The target is ferrous iron transport protein A from an Elusimicrobiota bacterium.

Target sequence: MEITLSKAKNAKLKVIKINGGRNMIAKLYSMGIYEGVDIEKLVSYSKGPVVIKVLNSQIAIGHNMAEKIVVKEMN

Starting antibody Fv, numbered sequentially along each chain: VH: EVQLVESGGGLVQPGGSLRLSCAASGFTSSNSTFHWVRQAPGKGLEWVASIYLGSGSTSYADSVKGRFTISADTSKNTAYLQMNSLRAEDTAVYYCARSTKAKIIDEDDDITAFYWGQGTLVTVSS VL: DIQMTQSPSSLSASVGDRVTITCRASQSIGNYLAWYQQKPGKAPKLLIYSASYLYSGVPSRFSGSRSGTDFTLTISSLQPEDFATYYCQQFYNPLIWTFGQGTKVEIK

In silico complex, binder last:
């Protein structure tokens, strides 16, 4: 089931689609976030930032940006 | 999955020593701080010590200064609490906690994520 | 040192009641305050980050607010599973934490 990163469970996730402009996509790519990559959502807050793990690094994503990242839950 | 597992608790006589470990899994970050928080039976939470992995800076509660030493081995993603000259009032469940600061992409603000272990019991008794 | 004065130390309430717990910081700490719920034999569980952000998975009946150095945790309609002890915690200095003394909530 596809869902935004902002609404997803704290779980292992796969990035399906990034619904942003070229500059947003490029910045996320430089941080290792792109369509097809595996990430793990570590913590989140209602209407607040999302903290994810990408490879072995922790990255924080603002609420508005997290609403534009579509993910699928994994095992 | 981010997990913190404490170990090393047990029974020890007054004046004795004990070393606690907190093994972290999931990720490593130099913007992490490890904390020890204790809770005596029937009492509230008491912060004990912290170590910031980025600089090695440490801090201690007055109740433990000079007796306890916090340290970390970043290669093992593990924090330690060396407890010397133990007293009966040091009897508690000792929790490991981790706080990790991360900058929010495209913002000047940051966020702190908190993680807690399940605790290890230390009993100081004759 | 930053001191956190939490009140009340205990309270009894009925299911459905509105419950308010307060913490006062001895100095300005901005929004660097967290609220925890702890049940017997278990580690503290984060409820509220940064004075008012609800941690993921926490029921919406919990809320937090700040007025200056006064911080409030509110349970809008108390449920039986809310029997627990609640703590506030400042994290203004990332190397020094201070907890309030706790509030034990008992269900009538």
């Amino acid at each position: 089931m596809e869902i935004t990163l902002s609404k997803a469970k704290n779980a292992k996730l796969k990035v399906i689609k990034i619904n942003g402009g070229r500059n947003m996509i490029a910045k996320l790519y430089s941080m290792g976030i792109y369509e097809g990559v595996d990430i793990e959502k570590l913590v989140s807050y209602s209407k607040g930032p999302v903290v994810i793990k990408v490879l072995n690094s922790q990255i924080a994503i603002g609420h508005n940006m997290a609403e534009k990242i579509v993910v699928k839950e994994m095992n | 999955e981010v997990q913190l597992v404490e170990s090393g608790g047990g029974l020890v006589q007054p004046g004795g020593s004990l070393r606690l470990s907190c093994a972290a899994s999931g990720f490593t970050s130099s913007n992490s701080t490890f904390h020890w928080v204790r809770q005596a039976p029937g009492k509230g939470l008491e912060w004990v010590a912290s170590i910031y992995l980025g600089s090695g800076s440490t801090s201690y509660a007055d109740s433990v200064k000079g007796r306890f030493t916090i340290s970390a081995d970043t290669s093992k993603n593990t924090a330690y609490l060396q407890m010397n000259s133990l007293r009966a009032e040091d009897t508690a469940v000792y929790y490991c906690a981790r706080s990790t600061k991360a900058k929010i992409i495209d913002e000047d603000d940051d966020i702190t994520a908190f993680y807690w272990g399940q605790g290890t019991l230390v009993t100081v008794s004759s | 040192d930053i001191q956190m004065t939490q009140s009340p130390s205990s309270l009894s309430a009925s299911v459905g009641d509105r419950v308010t717990i307060t913490c006062r910081a001895s100095q300005s700490i901005g929004n660097y305050l967290a609220w925890y719920q702890q049940k017997p034999g278990k580690a503290p569980k984060l409820l509220i980050y940064s004075a008012s952000y609800l941690y993921s998975g926490v029921p919406s009946r919990f809320s937090g607010s700040r007025s200056g150095t006064d911080f409030t945790l509110t349970i809008s309609s108390l449920q039986p599973e809310d029997f627990a002890t609640y703590y506030c915690q400042q994290f203004y200095n990332p190397l020094i934490w201070t907890f309030g003394q706790g509030t034990k909530v008992e269900i009538k």

All structures and binding effects here are computed predictions that only experiments could confirm.

## Light-chain Y49L

Light-chain Y49L gives a binder predicted to be on par with the parent, here the starting design. Leucine lies against target Y45 as tyrosine does, so this framework position seems not to need a ring. Heavy-chain A102 and K103 gain contacts with target I59 and A60, respectively, but the replacement is not kept.

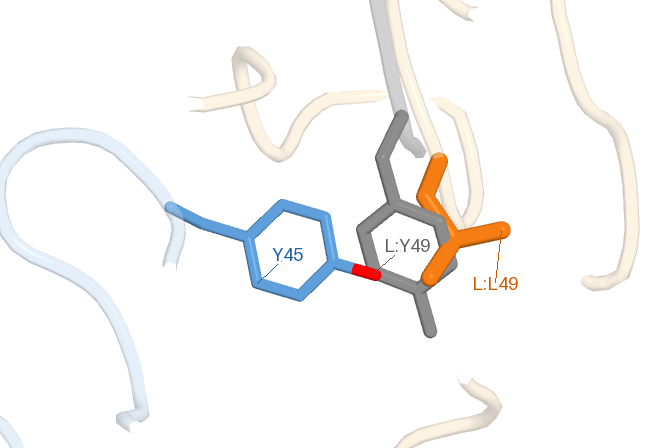
Light-chain Y49L beside target Y45, with the old side chain gray, the new one orange and the target blue. Here and below, any dashes link polar atoms that lie close in one sampled model; only those that persist from model to model count as bonds in the text.

## Heavy-chain I111V

With heavy-chain I111V in place, predicted binding rises. The shorter CDR-H3 side chain keeps target Y45 and P49 but loses V51, while heavy-chain T112 gains a backbone hydrogen bond to target Y45. Less bulk may let the loop settle better. This mutant becomes the parent.

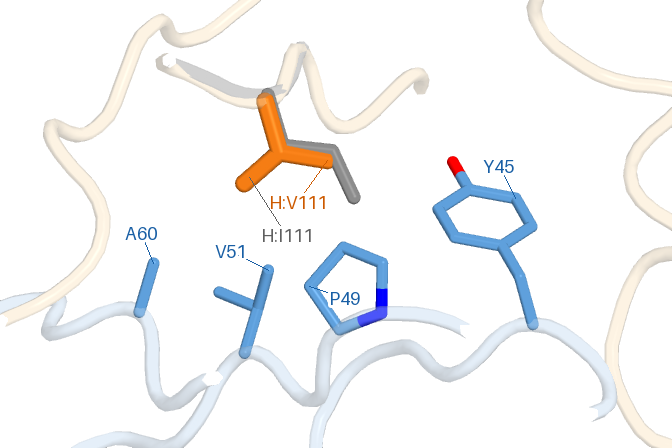
Heavy-chain I111V with target Y45, P49, V51 and A60.

## Light-chain Y55K

Applied to the parent, light-chain Y55K is predicted to be binding-neutral. This CDR-L2 tyrosine rests on target V43 and Y45. Lysine retains only Y45, perhaps through its aliphatic stem, and is not adopted.

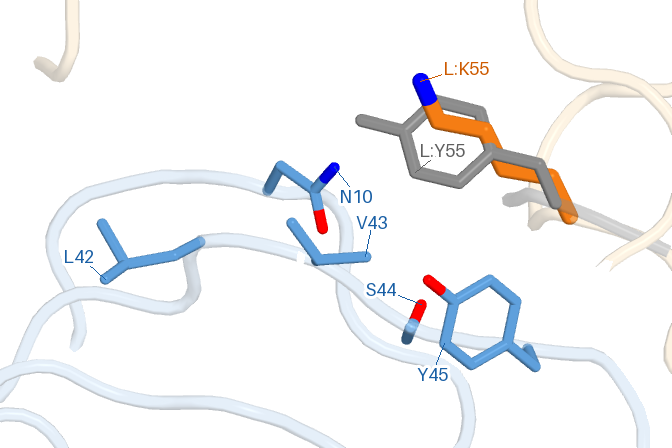
Light-chain Y55K with target V43, S44 and Y45.

## Heavy-chain I105L

The heavy-chain I105L mutant is expected to match the parent, which stays. In CDR-H3, leucine trades target K27 and I59 for I61, keeping M31, M65 and the backbone hydrogen bond with A60. This largely nonpolar patch appears to accept either isomer.

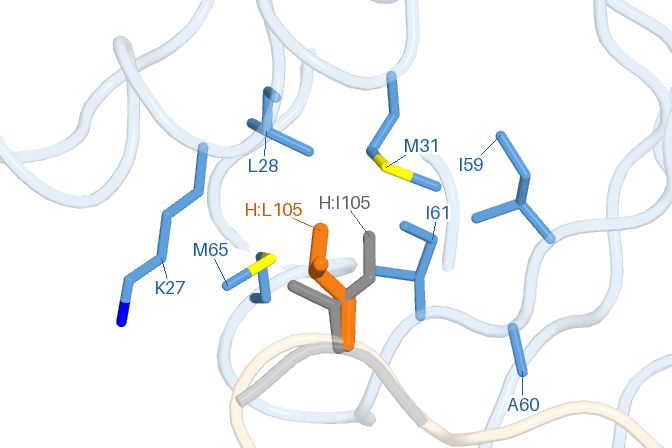
Heavy-chain I105L with target K27, M31, I59, A60, I61 and M65.

## Light-chain L54V

With light-chain L54V, modelled binding stays level and the parent is unchanged. Both residues pair backbone to backbone with target S46, which probably explains why shortening the side chain matters little.

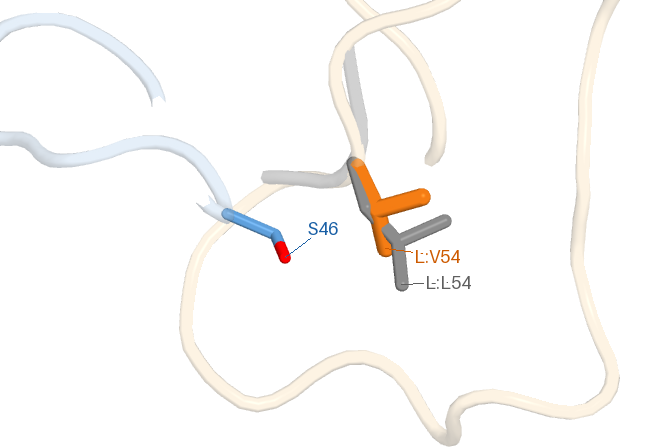
Light-chain L54V beside target S46.

## Light-chain Y53I and S56N

Together, light-chain Y53I and S56N are computed to be neutral and are not kept. Isoleucine holds target Y45 but loses G48, while asparagine preserves serine's hydrogen bonds and packing with target S44. Heavy-chain A102 loses target Q58, though most CDR-L2 contacts survive.

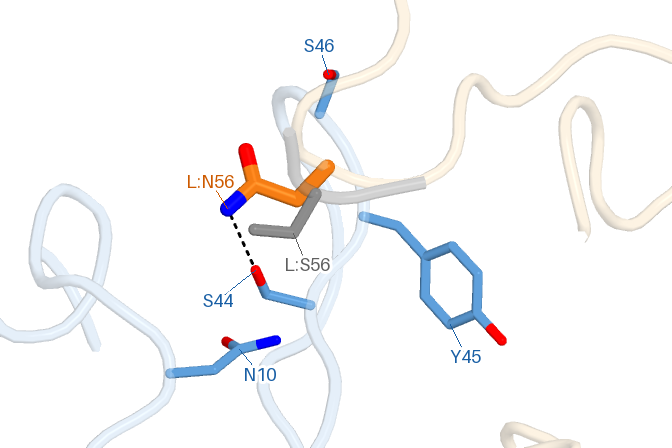
Light-chain S56N with target N10, S44, Y45 and S46.

## Heavy-chain T112W

Heavy-chain T112W is predicted to bind about as tightly as the parent, which stays. The backbone hydrogen bond to target Y45 persists. Heavy-chain T28, I105 and D106 gain contacts with target N56, I61 and G62, respectively. However, heavy-chain V2 and F27 lose target L42, and F27 also loses target Q58, so the changes may cancel.

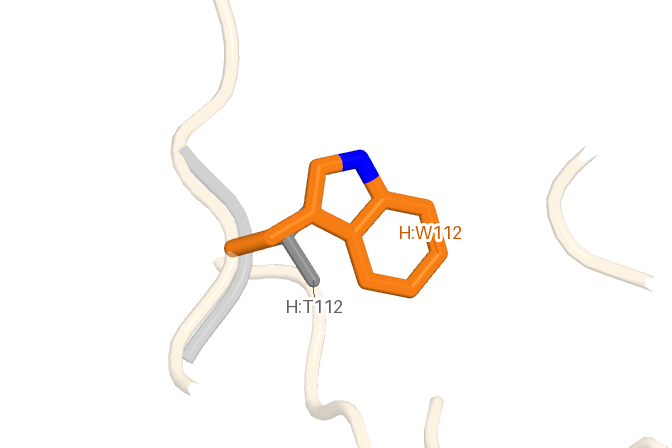
Heavy-chain T112W, with no target residue near enough to draw.

## Heavy-chain K101Q and light-chain Y55I

With heavy-chain K101Q and light-chain Y55I in place, predicted binding falls, and both are dropped. In the parent, the lysine only grazes target Q58 and the tyrosine covers target V43 and Y45. The mutant cannot be placed reliably on the target, so contacts cannot explain the loss, and neither replacement can be singled out.

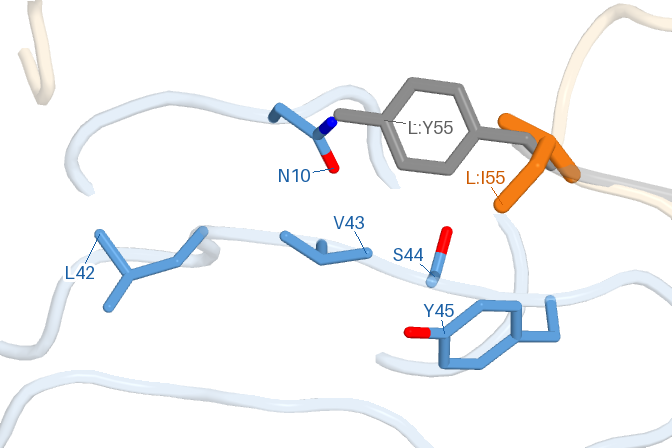
Light-chain Y55I with target V43, S44 and Y45.

## Light-chain Y53W

Applied to the parent, light-chain Y53W has a neutral predicted effect and is not retained. The larger ring stays on target Y45 and exchanges G48 for P49, apparently an even trade.

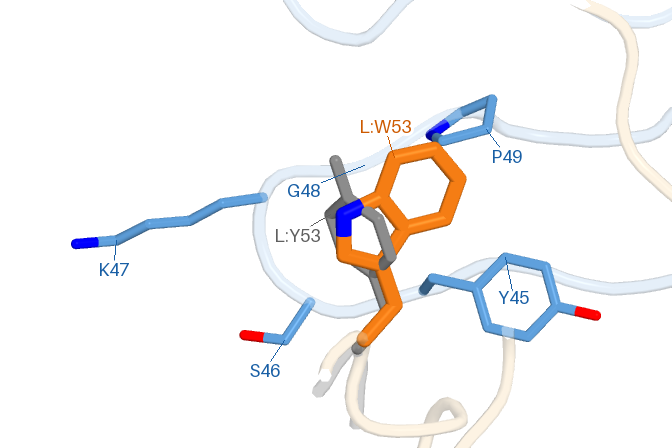
Light-chain Y53W with target Y45, G48 and P49.

## Light-chain S56D

Light-chain S56D leaves expected affinity on par with the parent and is set aside. Aspartate loses serine's side-chain hydrogen bond and packing with target S44 but keeps the backbone pairing, suggesting that the side-chain contacts are dispensable.

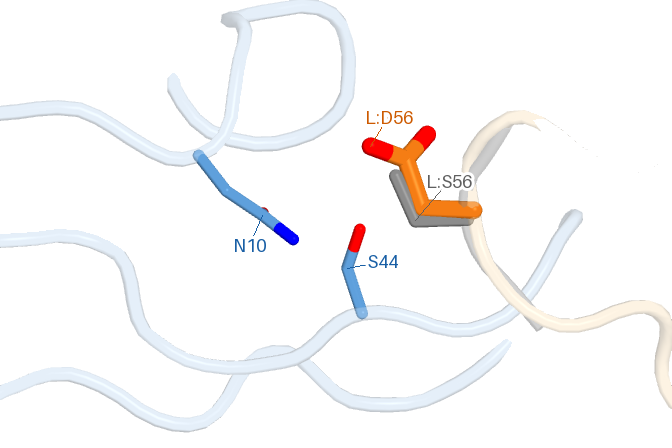
Light-chain S56D with target N10 and S44.

## Light-chain Y55Q

With light-chain Y55Q in place, computed binding holds steady and the parent stays. Glutamine only brushes target V43, S44 and Y45. As with lysine, the result suggests that the tyrosine's packing on V43 and Y45 is not essential.

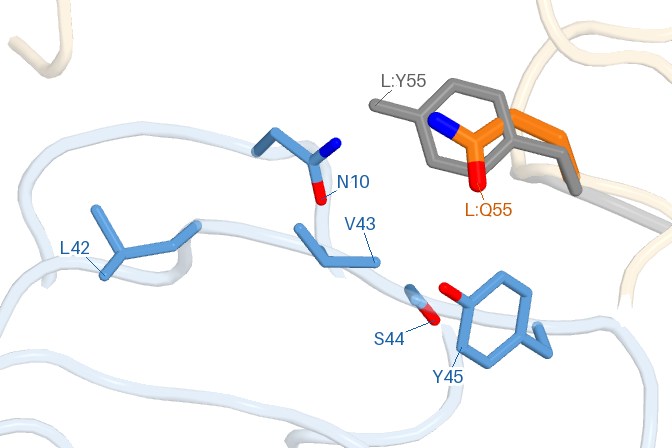
Light-chain Y55Q with target V43, S44 and Y45.

## Light-chain S56T

On the parent, light-chain S56T is predicted to be binding-neutral and is not kept. Threonine retains the hydrogen bonds to target S44 and adds one to its backbone, but loses the packing there. Light-chain L46 gains contact with target Y45, without evident net benefit.

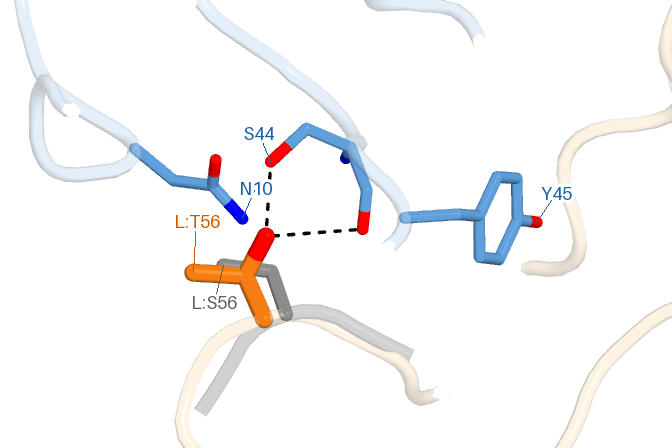
Light-chain S56T with target N10, S44 and Y45.

## Heavy-chain A102L

Heavy-chain A102L gives a binder predicted to be tighter than the parent. Alanine touches only target Q58, whereas leucine extends from CDR-H3 to target V51 and A60 as well. Covering these nonpolar strand residues plausibly outweighs the lost contact between heavy-chain F27 and target L42. The replacement is carried forward.

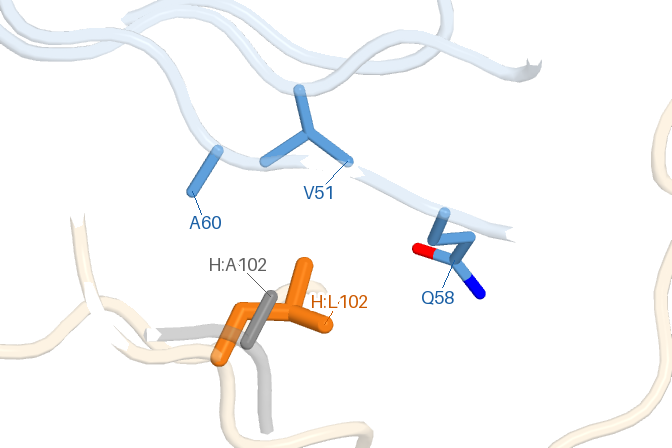
Heavy-chain A102L with target V51, Q58 and A60.

## Heavy-chain F27I and L102V

With heavy-chain F27I and L102V, predicted binding stays level, and neither is kept. In CDR-H1, isoleucine maintains contact with target Q58. Valine keeps target V51, Q58 and A60 and adds I59. Gains elsewhere, including backbone pairing of heavy-chain K103 with target A60, may offset hydrogen bonds lost from heavy-chain T28 and Y115 to target N56 and Q58.

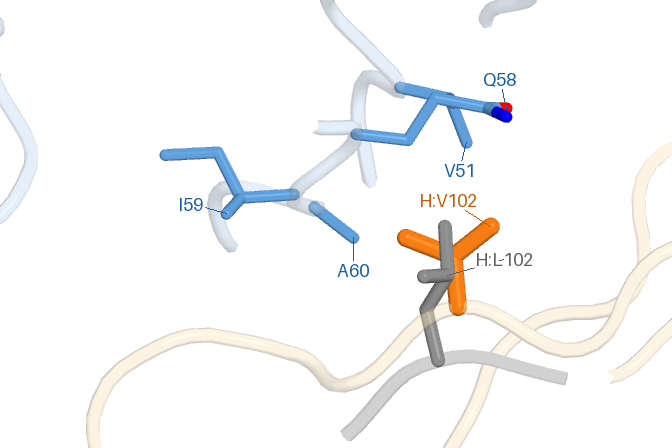
Heavy-chain L102V with target V51, Q58, I59 and A60.

## Heavy-chain D106T and light-chain S56K

Applied together, heavy-chain D106T and light-chain S56K are predicted to disfavor binding and are discarded. Threonine touches target K27 and M65 but gives up aspartate's salt bridge to K27. The new lysine keeps target S44 and hydrogen-bonds to the backbone of target K7, yet sits near the positive charge of target K41. Lost attraction, added repulsion or both could be responsible.

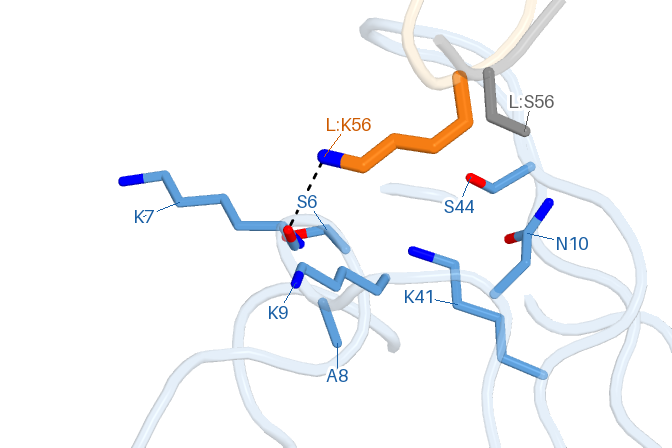
Light-chain S56K with target K7, K41 and S44.

## Heavy-chain D109G

The heavy-chain D109G mutant is expected to bind more tightly and becomes the parent. Neither residue contacts the target consistently. Nearby, heavy-chain I105 gains a backbone hydrogen bond to target K27 and packing with target I61, and heavy-chain D106 hydrogen-bonds to the backbone of target G62. Glycine's flexibility may allow CDR-H3 a closer fit.

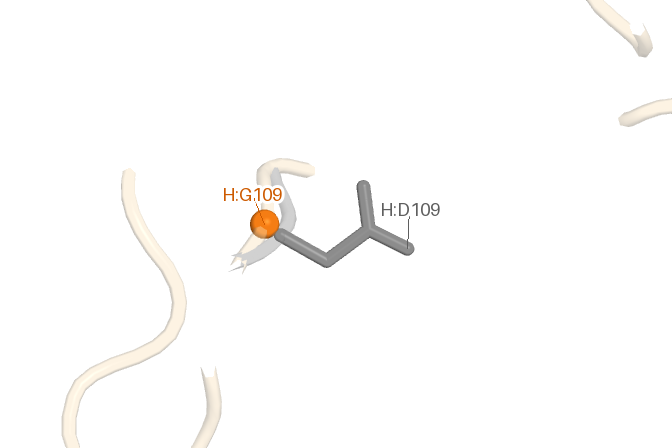
Heavy-chain D109G, with no target residue near enough to draw.

## Heavy-chain F27G

With heavy-chain F27G in place, modelled binding stays level and the parent remains. Packing on target Q58 dwindles to glancing contact, and heavy-chain G26 loses its backbone hydrogen bond to target K53. These contacts seem to contribute little.

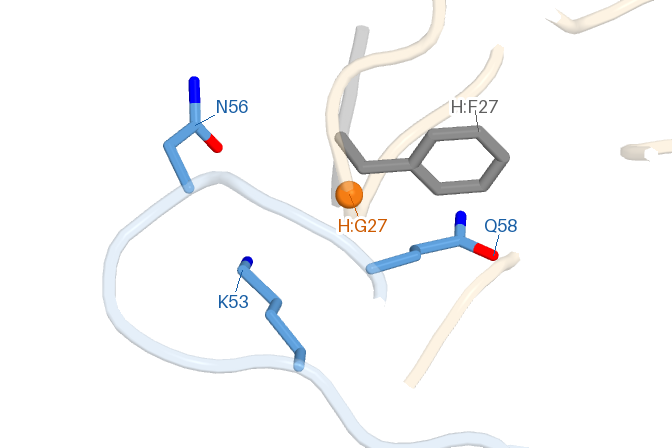
Heavy-chain F27G with target K53, N56 and Q58.

## Heavy-chain F27I and L53P

Applied to the parent, heavy-chain F27I and L53P are predicted to favor binding, and both are kept. Isoleucine stays on target Q58, while neither leucine nor proline in CDR-H2 makes lasting target contact. Heavy-chain T100 gains packing and a hydrogen bond with target Q58, heavy-chain A113 gains target V43, and heavy-chain E107 loses target G62. Proline might reshape neighboring loops, but its effect is not isolated.

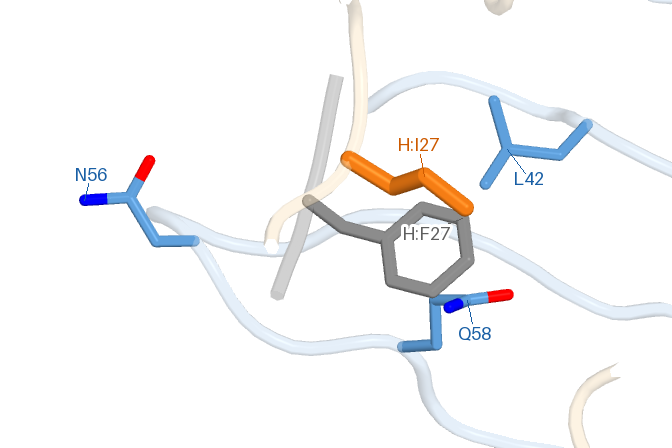
Heavy-chain F27I with target L42, N56 and Q58.

## Resulting design

The best design carries heavy-chain F27I, L53P, A102L, D109G and I111V, and is predicted to bind far better than the start, with a confidently modelled interface.

Final sequence: VH: EVQLVESGGGLVQPGGSLRLSCAASGITSSNSTFHWVRQAPGKGLEWVASIYPGSGSTSYADSVKGRFTISADTSKNTAYLQMNSLRAEDTAVYYCARSTKLKIIDEDGDVTAFYWGQGTLVTVSS VL: DIQMTQSPSSLSASVGDRVTITCRASQSIGNYLAWYQQKPGKAPKLLIYSASYLYSGVPSRFSGSRSGTDFTLTISSLQPEDFATYYCQQFYNPLIWTFGQGTKVEIK

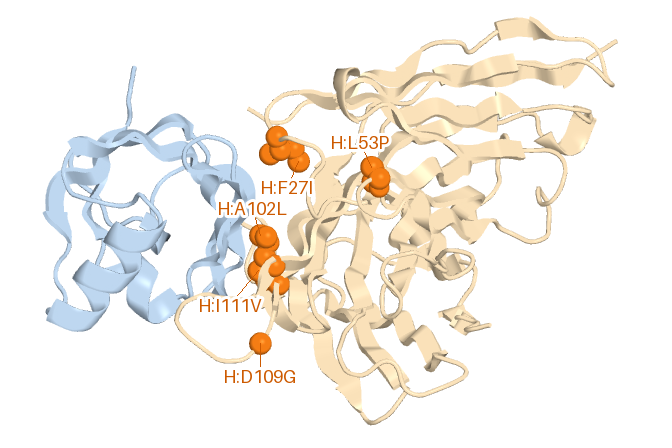
The final complex, with the target pale blue, the binder pale orange and side chains that differ from the start as orange spheres.

## What the target wants

The predictions favor a CDR-H3 that lays aliphatic side chains across the target's nonpolar surface. Heavy-chain L102 covers target V51, Q58 and A60, while heavy-chain I104 and I105 span target P49, I59 to I61, M31 and M65. Size preference is local: leucine beats alanine at heavy-chain 102, but valine beats isoleucine at 111. Glycine is favored at heavy-chain 109, as is the heavy-chain I27 and P53 pair, probably through loop shape.

Target Q58 takes hydrogen bonds from heavy-chain T100 and Y115. Target Y45 sits among heavy-chain V111 and light-chain L46, Y49 and Y55, though either light-chain ring can be replaced singly. Light-chain 54 and 56 hold target S46 and S44 through their backbones, and no side chain tried there improves predicted binding.

The predictions argue against two combinations: heavy-chain K101Q with light-chain Y55I, and removing the negative charge of heavy-chain D106 while placing lysine at light-chain 56, close to target K41.